# Substitutions in a minibinder designed against cysteine dioxygenase

The target was cysteine dioxygenase from *Phycisphaera* sp.

Target sequence: MVPVDQIRFHPSLHAISRQQISTLFGSSELDTSDPASVARAFSMLKLDISHLKACDCFAECCYQRCEIASTDDWVLLALLWDDCATEIHDHDESECGFAVLEGILEETRYAIIKGVRVREIAKRRLLPGTAGTSNHKAIHRLATLPGQRAMSLHAYCPALDLDSMTVYQTDIS

Starting binder sequence: MSKEEKYFKDVDVDLGGKPKTYRVFEIEDPKKIKHRIEAVKKVLEKLGKPDPDYYFNPDGKTIDVLYEDEWIRYKI

Predicted structure:
Amino acid sequence: MVPVDQIRFHPSLHAISRQQISTLFGSSELDTSDPASVARAFSMLKLDISHLKACDCFAECCYQRCEIASTDDWVLLALLWDDCATEIHDHDESECGFAVLEGILEETRYAIIKGVRVREIAKRRLLPGTAGTSNHKAIHRLATLPGQRAMSLHAYCPALDLDSMTVYQTDIS
Amino acid sequence: MSKEEKYFKDVDVDLGGKPKTYRVFEIEDPKKIKHRIEAVKKVLEKLGKPDPDYYFNPDGKTIDVLYEDEWIRYKI
């Protein structure tokens, strides 16, 4: 294992949550040098981060995101959803692991027709306790159910600048 | 005890004289994590599709894999 940078934690994250993240990342049973392995491990991590809902770390928008931990190689984000949806997007070159902590998210998967034009291929509801991966080629959209809230956890490896993702369009809006 | 309850514990925290109980998720035994990863890898290898996306279902016993534009459920 190549030594990794010390994990940088959000200052308001409770010590028990920091220990949970450190324990998982430091486990000898995980290959931390493999981005897909890291994303899969984070897809199985369930945290209680509800104390962060009162922090100023979440921007006001249809969904809010907060970086709760990172290294030079990966980033872990918490997302709060309030009756909203993402754009149809990819994850650039990063592998993604995610988990639904509260509420229900509906995910739609897409295939490229040409350029940034896509067609829907599959849709499913992700219940609390669902965890999974989205490889770097995946194109999807996440949304709450109408009028509902959710909370999710997302890990990207390599670390991803969310502003660098490609946005896609269907033929019908 | 439900299966969900065995993954959580109550933690008492004293934040300035008024203790509060929080329910926190414990990380599963690292050996169990490794077994789950290996079981998922075996299912994915059987499919012959390199690196398909999947969802680990809350039952802890199945995954849904995106294969040929469909979500297909497999036991692990």

All structures and changes in binding described here came from computation, and none was measured.

## Binder loops and helix 2

Trial 1 introduced Y22E into a binder loop, where the tyrosine had rested against target H14. Predicted affinity was lower than for the starting sequence, which remained the parent. The variant could not be placed reliably on the target, so it can only be inferred that a flexible carboxylate was a poor replacement for the aromatic ring.

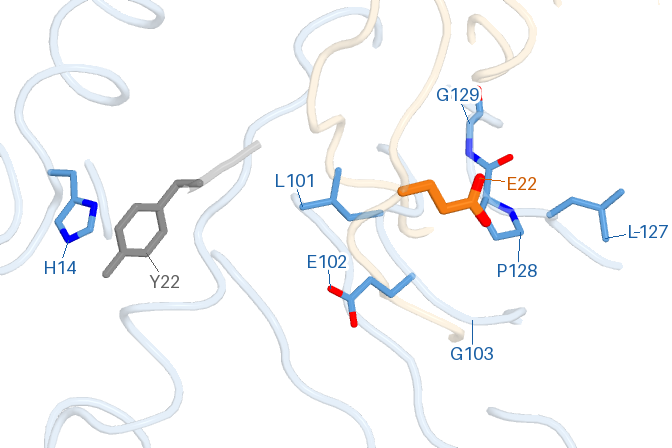
Y22E is overlaid on the parent pose near target H14, L101 and E102, with the old side chain in gray, the new one in orange and target residues in blue. Here and below, any dashes link polar atoms that lie close in one sampled model; the description keeps to bonds found in a majority of the models.

Trial 2 made the substitution L44Q in binder helix 2, at a leucine that only grazed target R40. Predicted affinity was essentially unchanged, and the parent sequence was kept. The glutamine formed no stable contact, and binder D53 lost its packing against target T133 and N135. The leucine probably contributed little to the interface.

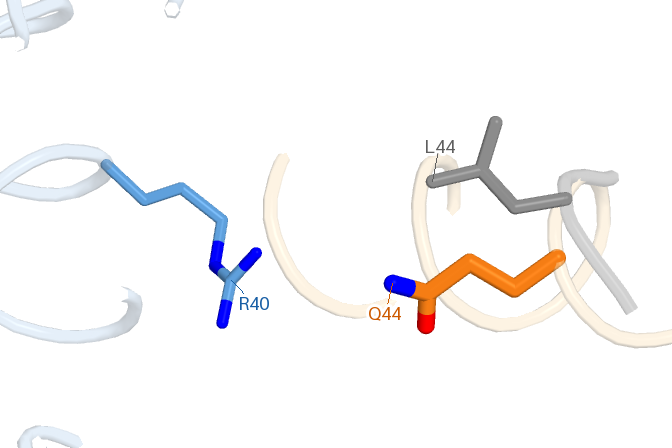
L44Q is shown beside target R40.

In trial 3, I27N replaced a binder loop isoleucine that lay against target T23. The substitution was expected to reduce affinity and was discarded. No dependable binding mode emerged. Asparagine is similar in size to isoleucine but polar, which suggests that this patch of target helix preferred a nonpolar partner.

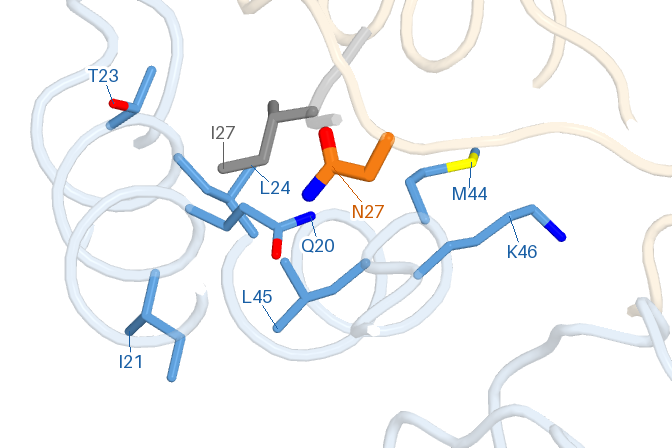
I27N is shown with target Q20, T23, L24 and M44.

## The loops flanking strand 1 and preceding helix 2

Trial 4 tested D53E, just before binder strand 1. The aspartate had fitted against target R109, T133, S134 and N135, forming a salt bridge with R109 and hydrogen bonds with N135, including its backbone. Predicted affinity fell, and the parent sequence stood. The variant's position on the target was uncertain. Because glutamate keeps the charge, its extra methylene probably carried the carboxylate out of register with these partners.

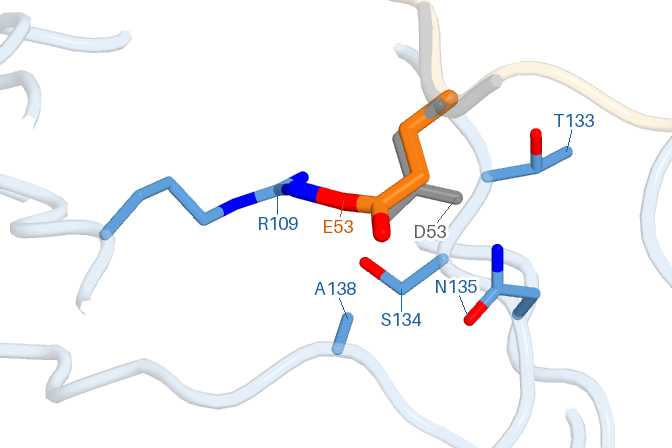
D53E is shown among target R109, T133, S134 and N135.

Trial 5 placed P58R in the loop after binder strand 1, where proline had sat against target G129 and T130. This was expected to hurt binding and was not retained. The modelled complex was too uncertain to assign new contacts. A long, charged side chain may have supplied neither the compact fit nor the backbone restraint of proline.

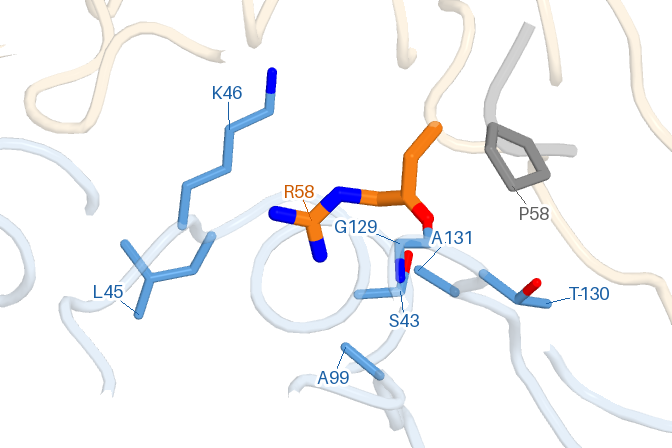
P58R is shown near target K46, G129, T130 and A131.

Trial 6 combined R23Q and F25L in a binder loop with K34G in helix 2. The arginine had brushed target D48, the phenylalanine had lightly met target Q20, M44, L45 and K46, and the lysine had leaned on target E29. Predicted affinity stayed about level, so the parent sequence was kept. None of the new residues held a steady contact, suggesting that the original interactions were dispensable in this background.

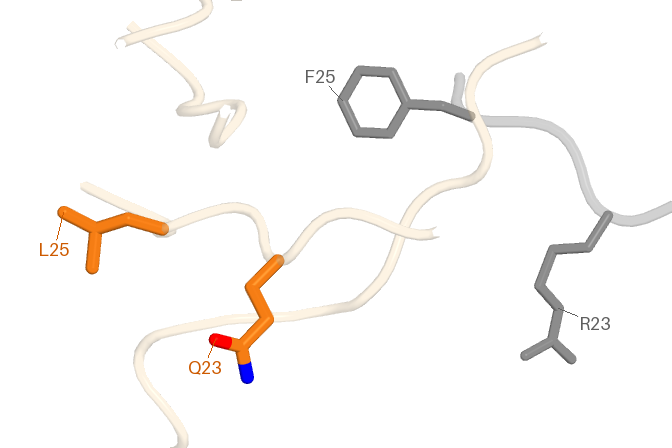
F25L and R23Q are shown with the parent binder overlaid on the new pose and no target residue near enough to draw.

Trial 7 brought together V24F, F25Y and P58K, all in binder loops. The valine had made glancing contact with target I16, as had the phenylalanine with target Q20 and M44 to K46, while the proline lay on target G129 and T130. The set was expected to reduce affinity and was dropped. No reliable pose was found. Loss of the proline could account for this, as in trial 5, but the substitutions were not separated.

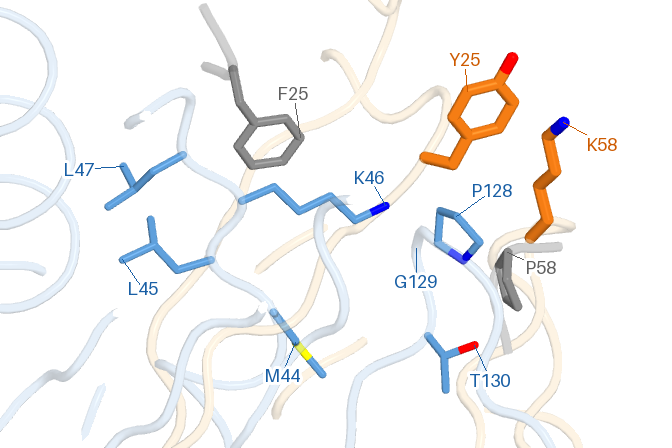
P58K and F25Y are overlaid on the parent pose near target M44, K46, G129 and T130.

Trial 8 used P58G to remove the binder ring that contacted target G129 and T130. Predicted affinity was lower, and proline was retained. This variant also lacked a well-defined placement. Since both glycine and arginine were unfavorable, added bulk or charge could not be the whole explanation, and the proline's own shape or rigidity probably mattered.

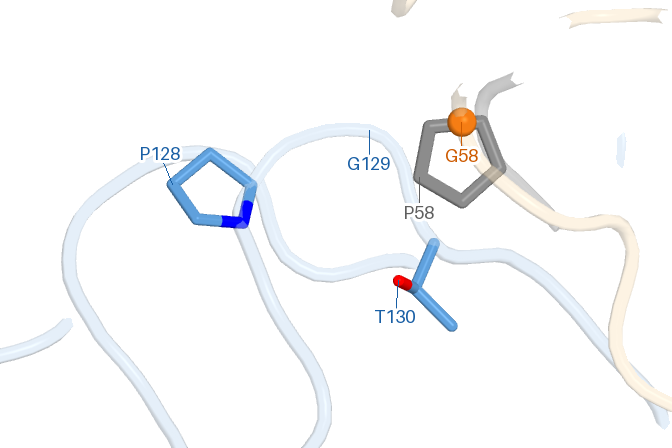
P58G is shown beside target P128, G129 and T130.

In trial 9, P52L altered the loop leading into binder strand 1, at a proline in marginal contact with target T133. The substitution was expected to enhance affinity and entered the parent sequence. Leucine itself still only skimmed T133, but binder D53 gained a hydrogen bond to that residue, and binder K31 and I37 gained packing against target E29 and R40, respectively. The benefit was probably indirect, with a less constrained loop letting other residues settle.

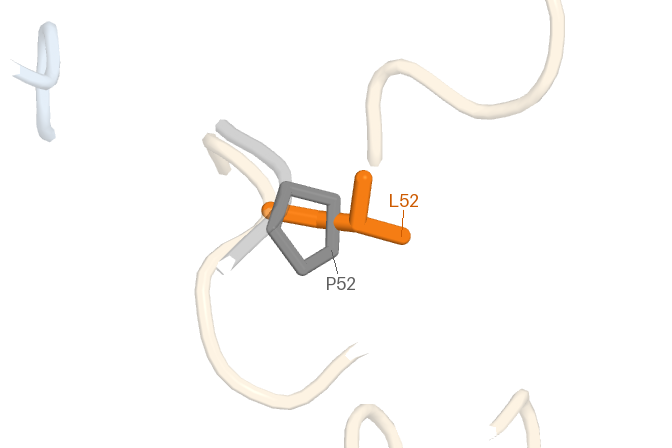
P52L is shown with no target residue within drawing distance.

## Strand 1, helix 2 and their neighbors

Trial 10 joined the loop substitutions E26N and E28S to Y55D in binder strand 1. Neither glutamate had a persistent contact, whereas the tyrosine nestled among target F98, E107, R124, L126, T130 and G132 and hydrogen-bonded to E107. Predicted affinity was far lower, and the set was rejected. The variant had no trustworthy pose. Y55D was the likeliest cause, since it removed broad aromatic packing and put a negative charge near target E107, although it was not tested alone.

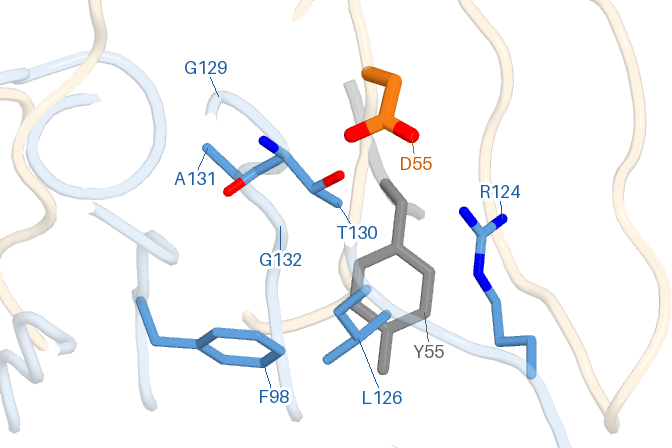
Y55D is overlaid on the parent pose among target F98, R124, L126, T130 and G132.

Trial 11 made the substitution K34R in binder helix 2, where lysine had packed against target E29 and formed a salt bridge with it. Little change in affinity was predicted, and the lysine stayed. Arginine preserved both interactions, but the binder shifted, its K31 leaving target E29 and its R36 approaching the like-charged target K46. Either basic side chain appeared able to serve here.

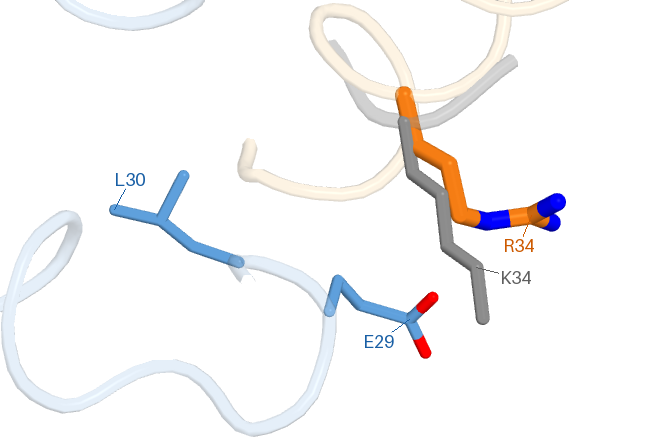
K34R is shown with target E29 and L30.

Trial 12 changed binder loops through V24A, P50A and D53V. The valine had rested on target I16, the proline had grazed target R40, and the aspartate had held its polar network with target R109, T133 and N135. Together they were expected to reduce affinity greatly, and none was kept. New contacts could not be assigned with confidence. A valine side chain can form neither salt bridges nor hydrogen bonds, making D53V a plausible but unisolated cause.

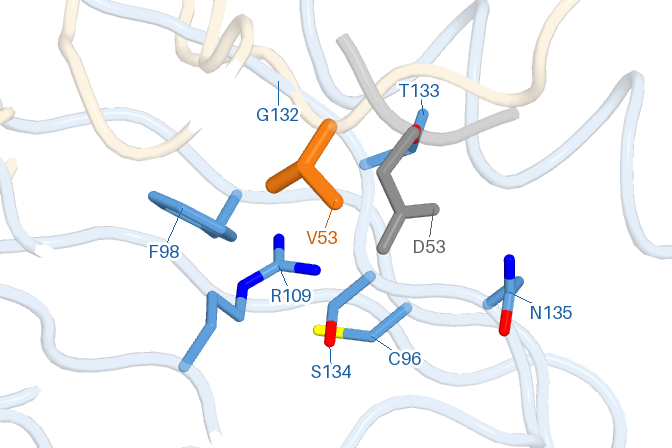
D53V is overlaid on the parent pose near target R109, T133, S134 and N135.

Trial 13 comprised R36K in binder helix 2, F56E in strand 1 and D64L in strand 2. The arginine had lain against target M44, the phenylalanine's backbone had hydrogen-bonded to that of target A131, and the aspartate had packed and formed a salt bridge with target R124. Predicted affinity dropped sharply, leaving the parent sequence in place. No convincing complex was obtained. Losing the salt bridge or charging the paired strand could each have contributed, and an effect of R36K could not be excluded.

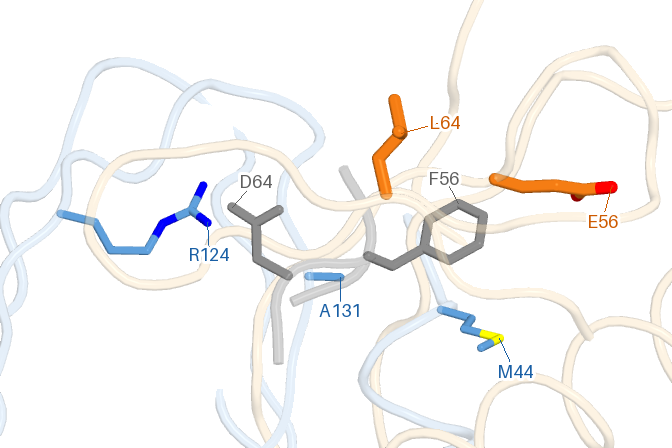
F56E and D64L are overlaid on the parent pose with target M44, R124 and A131.

Trial 14 combined D53F, Y54L and D64E. Binder D53 had engaged target R109 and T133 to N135, and binder D64 had paired with target R124. In strand 1, binder Y54 had contacted target R40 and T133 and hydrogen-bonded to the latter through its backbone. The combination was expected to hurt binding and was set aside. Its pose was unresolved. The result was consistent with a need for aspartate at position 53, although the other substitutions may have shared responsibility.

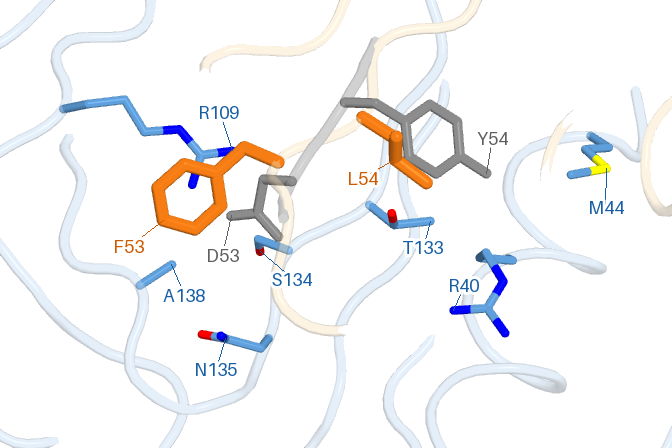
D53F and Y54L are shown with target R40, M44, R109, T133 and N135.

## The strand 2 region and the approach to helix 2

Trial 15 introduced D69E between binder strands 2 and 3, where aspartate had formed a salt bridge with target R119 and touched target I121. Predicted affinity was higher, and the variant became the parent sequence. Glutamate kept both interactions, while binder K41 no longer sat close to the like-charged target R40. The longer side chain may have reached its partners more comfortably, but the contacts did not clearly explain the gain.

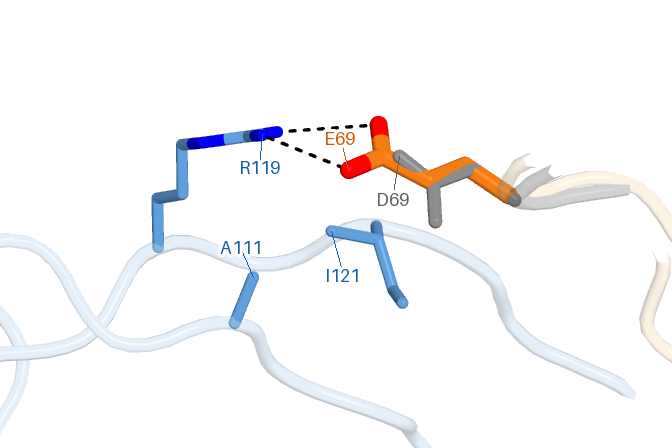
D69E is shown beside target A111, R119 and I121.

Trial 16 paired the loop substitutions R23V and F25Y with L66I in binder strand 2. The arginine had skimmed target D48, and the leucine had rested on target R109. In this parent, the phenylalanine lay against target K46, L47, D48 and L101, with a backbone hydrogen bond to target Q20. The set was expected to enhance affinity greatly and was carried forward.

The binder shifted, leaving its V23 and Y25 without stable contacts, while its I66 reached target A122 as well as R109. Binder Y54 and F56 gained packing against target G132 and A131, respectively, whereas binder Y55, D64 and W71 lost packing against target T130, R124 and R109. The β-branched isoleucine may have suited the strand and helped reseat it, but no single substitution could be credited.

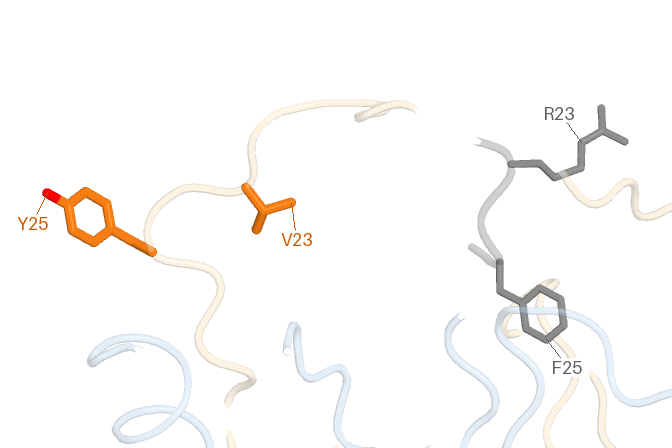
F25Y and R23V are shown with the parent binder overlaid on the new pose and no target residue in drawing range.

Trial 17 made I27L in a binder loop, together with P30K and R36Q in helix 2. The isoleucine had contacted target I16, Q19 and T23, and the proline target T23, S27 and E29. The arginine had lain along target M44 and hydrogen-bonded to its backbone. Predicted affinity was lower, so the parent sequence was retained.

In the altered pose, binder L27 and K30 had no lasting contacts, and binder Q36 packed and hydrogen-bonded with target R40 instead. Binder K34 lost its packing against target E29. New interactions, including a salt bridge from binder K41 to target D34, apparently did not make up for the lost fit around target T23, though individual effects remained unknown.

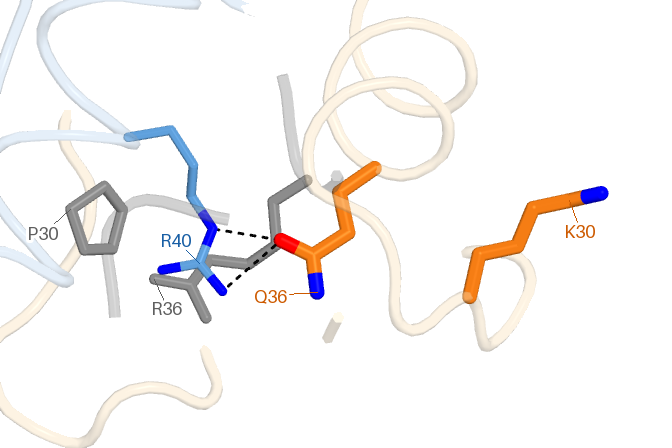
P30K and R36Q are shown with target R40, with the parent binder overlaid on the new pose.

Trial 18 reversed a charge in a binder loop with E28K, at a glutamate that only lightly met target T23, M44 and K46. This was expected neither to help nor to hurt appreciably, and it was not adopted. The lysine found no steady partner, suggesting a peripheral position. Elsewhere, binder D10 gained a salt bridge with target R125, and binder D14 gained contacts with target R124 and R125, without evident benefit.

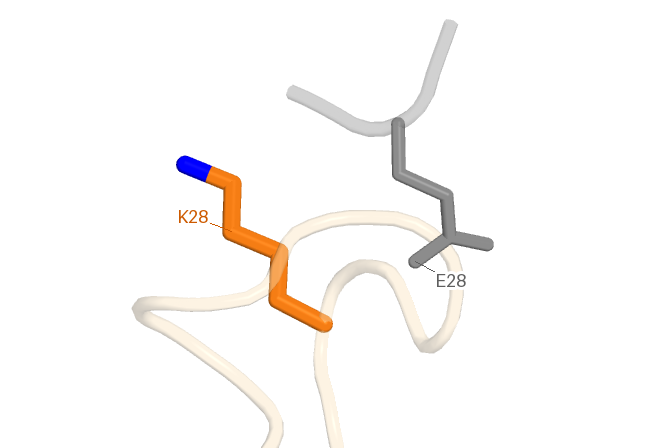
E28K is shown with the parent binder overlaid on the new pose and no target residue close enough to include.

## The interface as a whole

The best design overall came from trial 16 and carried R23V, F25Y, P52L, L66I and D69E. Its predicted affinity was far higher than that of the starting sequence, and its interface was modelled with confidence.

Final binder sequence: MSKEEKYFKDVDVDLGGKPKTYVVYEIEDPKKIKHRIEAVKKVLEKLGKPDLDYYFNPDGKTIDVIYEEEWIRYKI

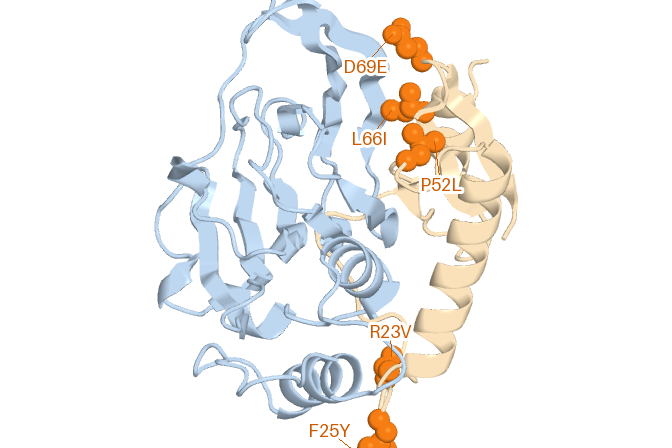
The whole final complex is shown with the target in pale blue, the binder in pale orange and the side chains that differ from the start as orange spheres.

The predictions favored a binder whose strand 1 paired with target T133 and A131 through the backbones of Y54 and F56. Alongside this pairing, they favored a short carboxylate at binder position 53 for target R109, T133 and N135, a tyrosine at 55 for the surface around target F98 and E107, and a proline at 58 against target G129 and T130. Leucine was preferred to proline at binder position 52.

Around this center, the favored design met target arginines with acidic residues, using aspartate at binder position 64 for R124 and glutamate at 69 for R119. It also set binder I66 against target R109 and A122, binder I27 and P30 against the target helix bearing T23, and binder R36 against target M44. Support for binder positions 30, 36, 54, 55, 56, 64 and 66 came only from contacts and combined substitutions, while positions 23, 25, 28, 34 and 44 appeared tolerant of change.

The predictions argued against lengthening or removing the carboxylate of binder D53, replacing binder P58, making binder I27 polar, or exchanging binder Y22, and probably Y55 or F56, for an acidic residue.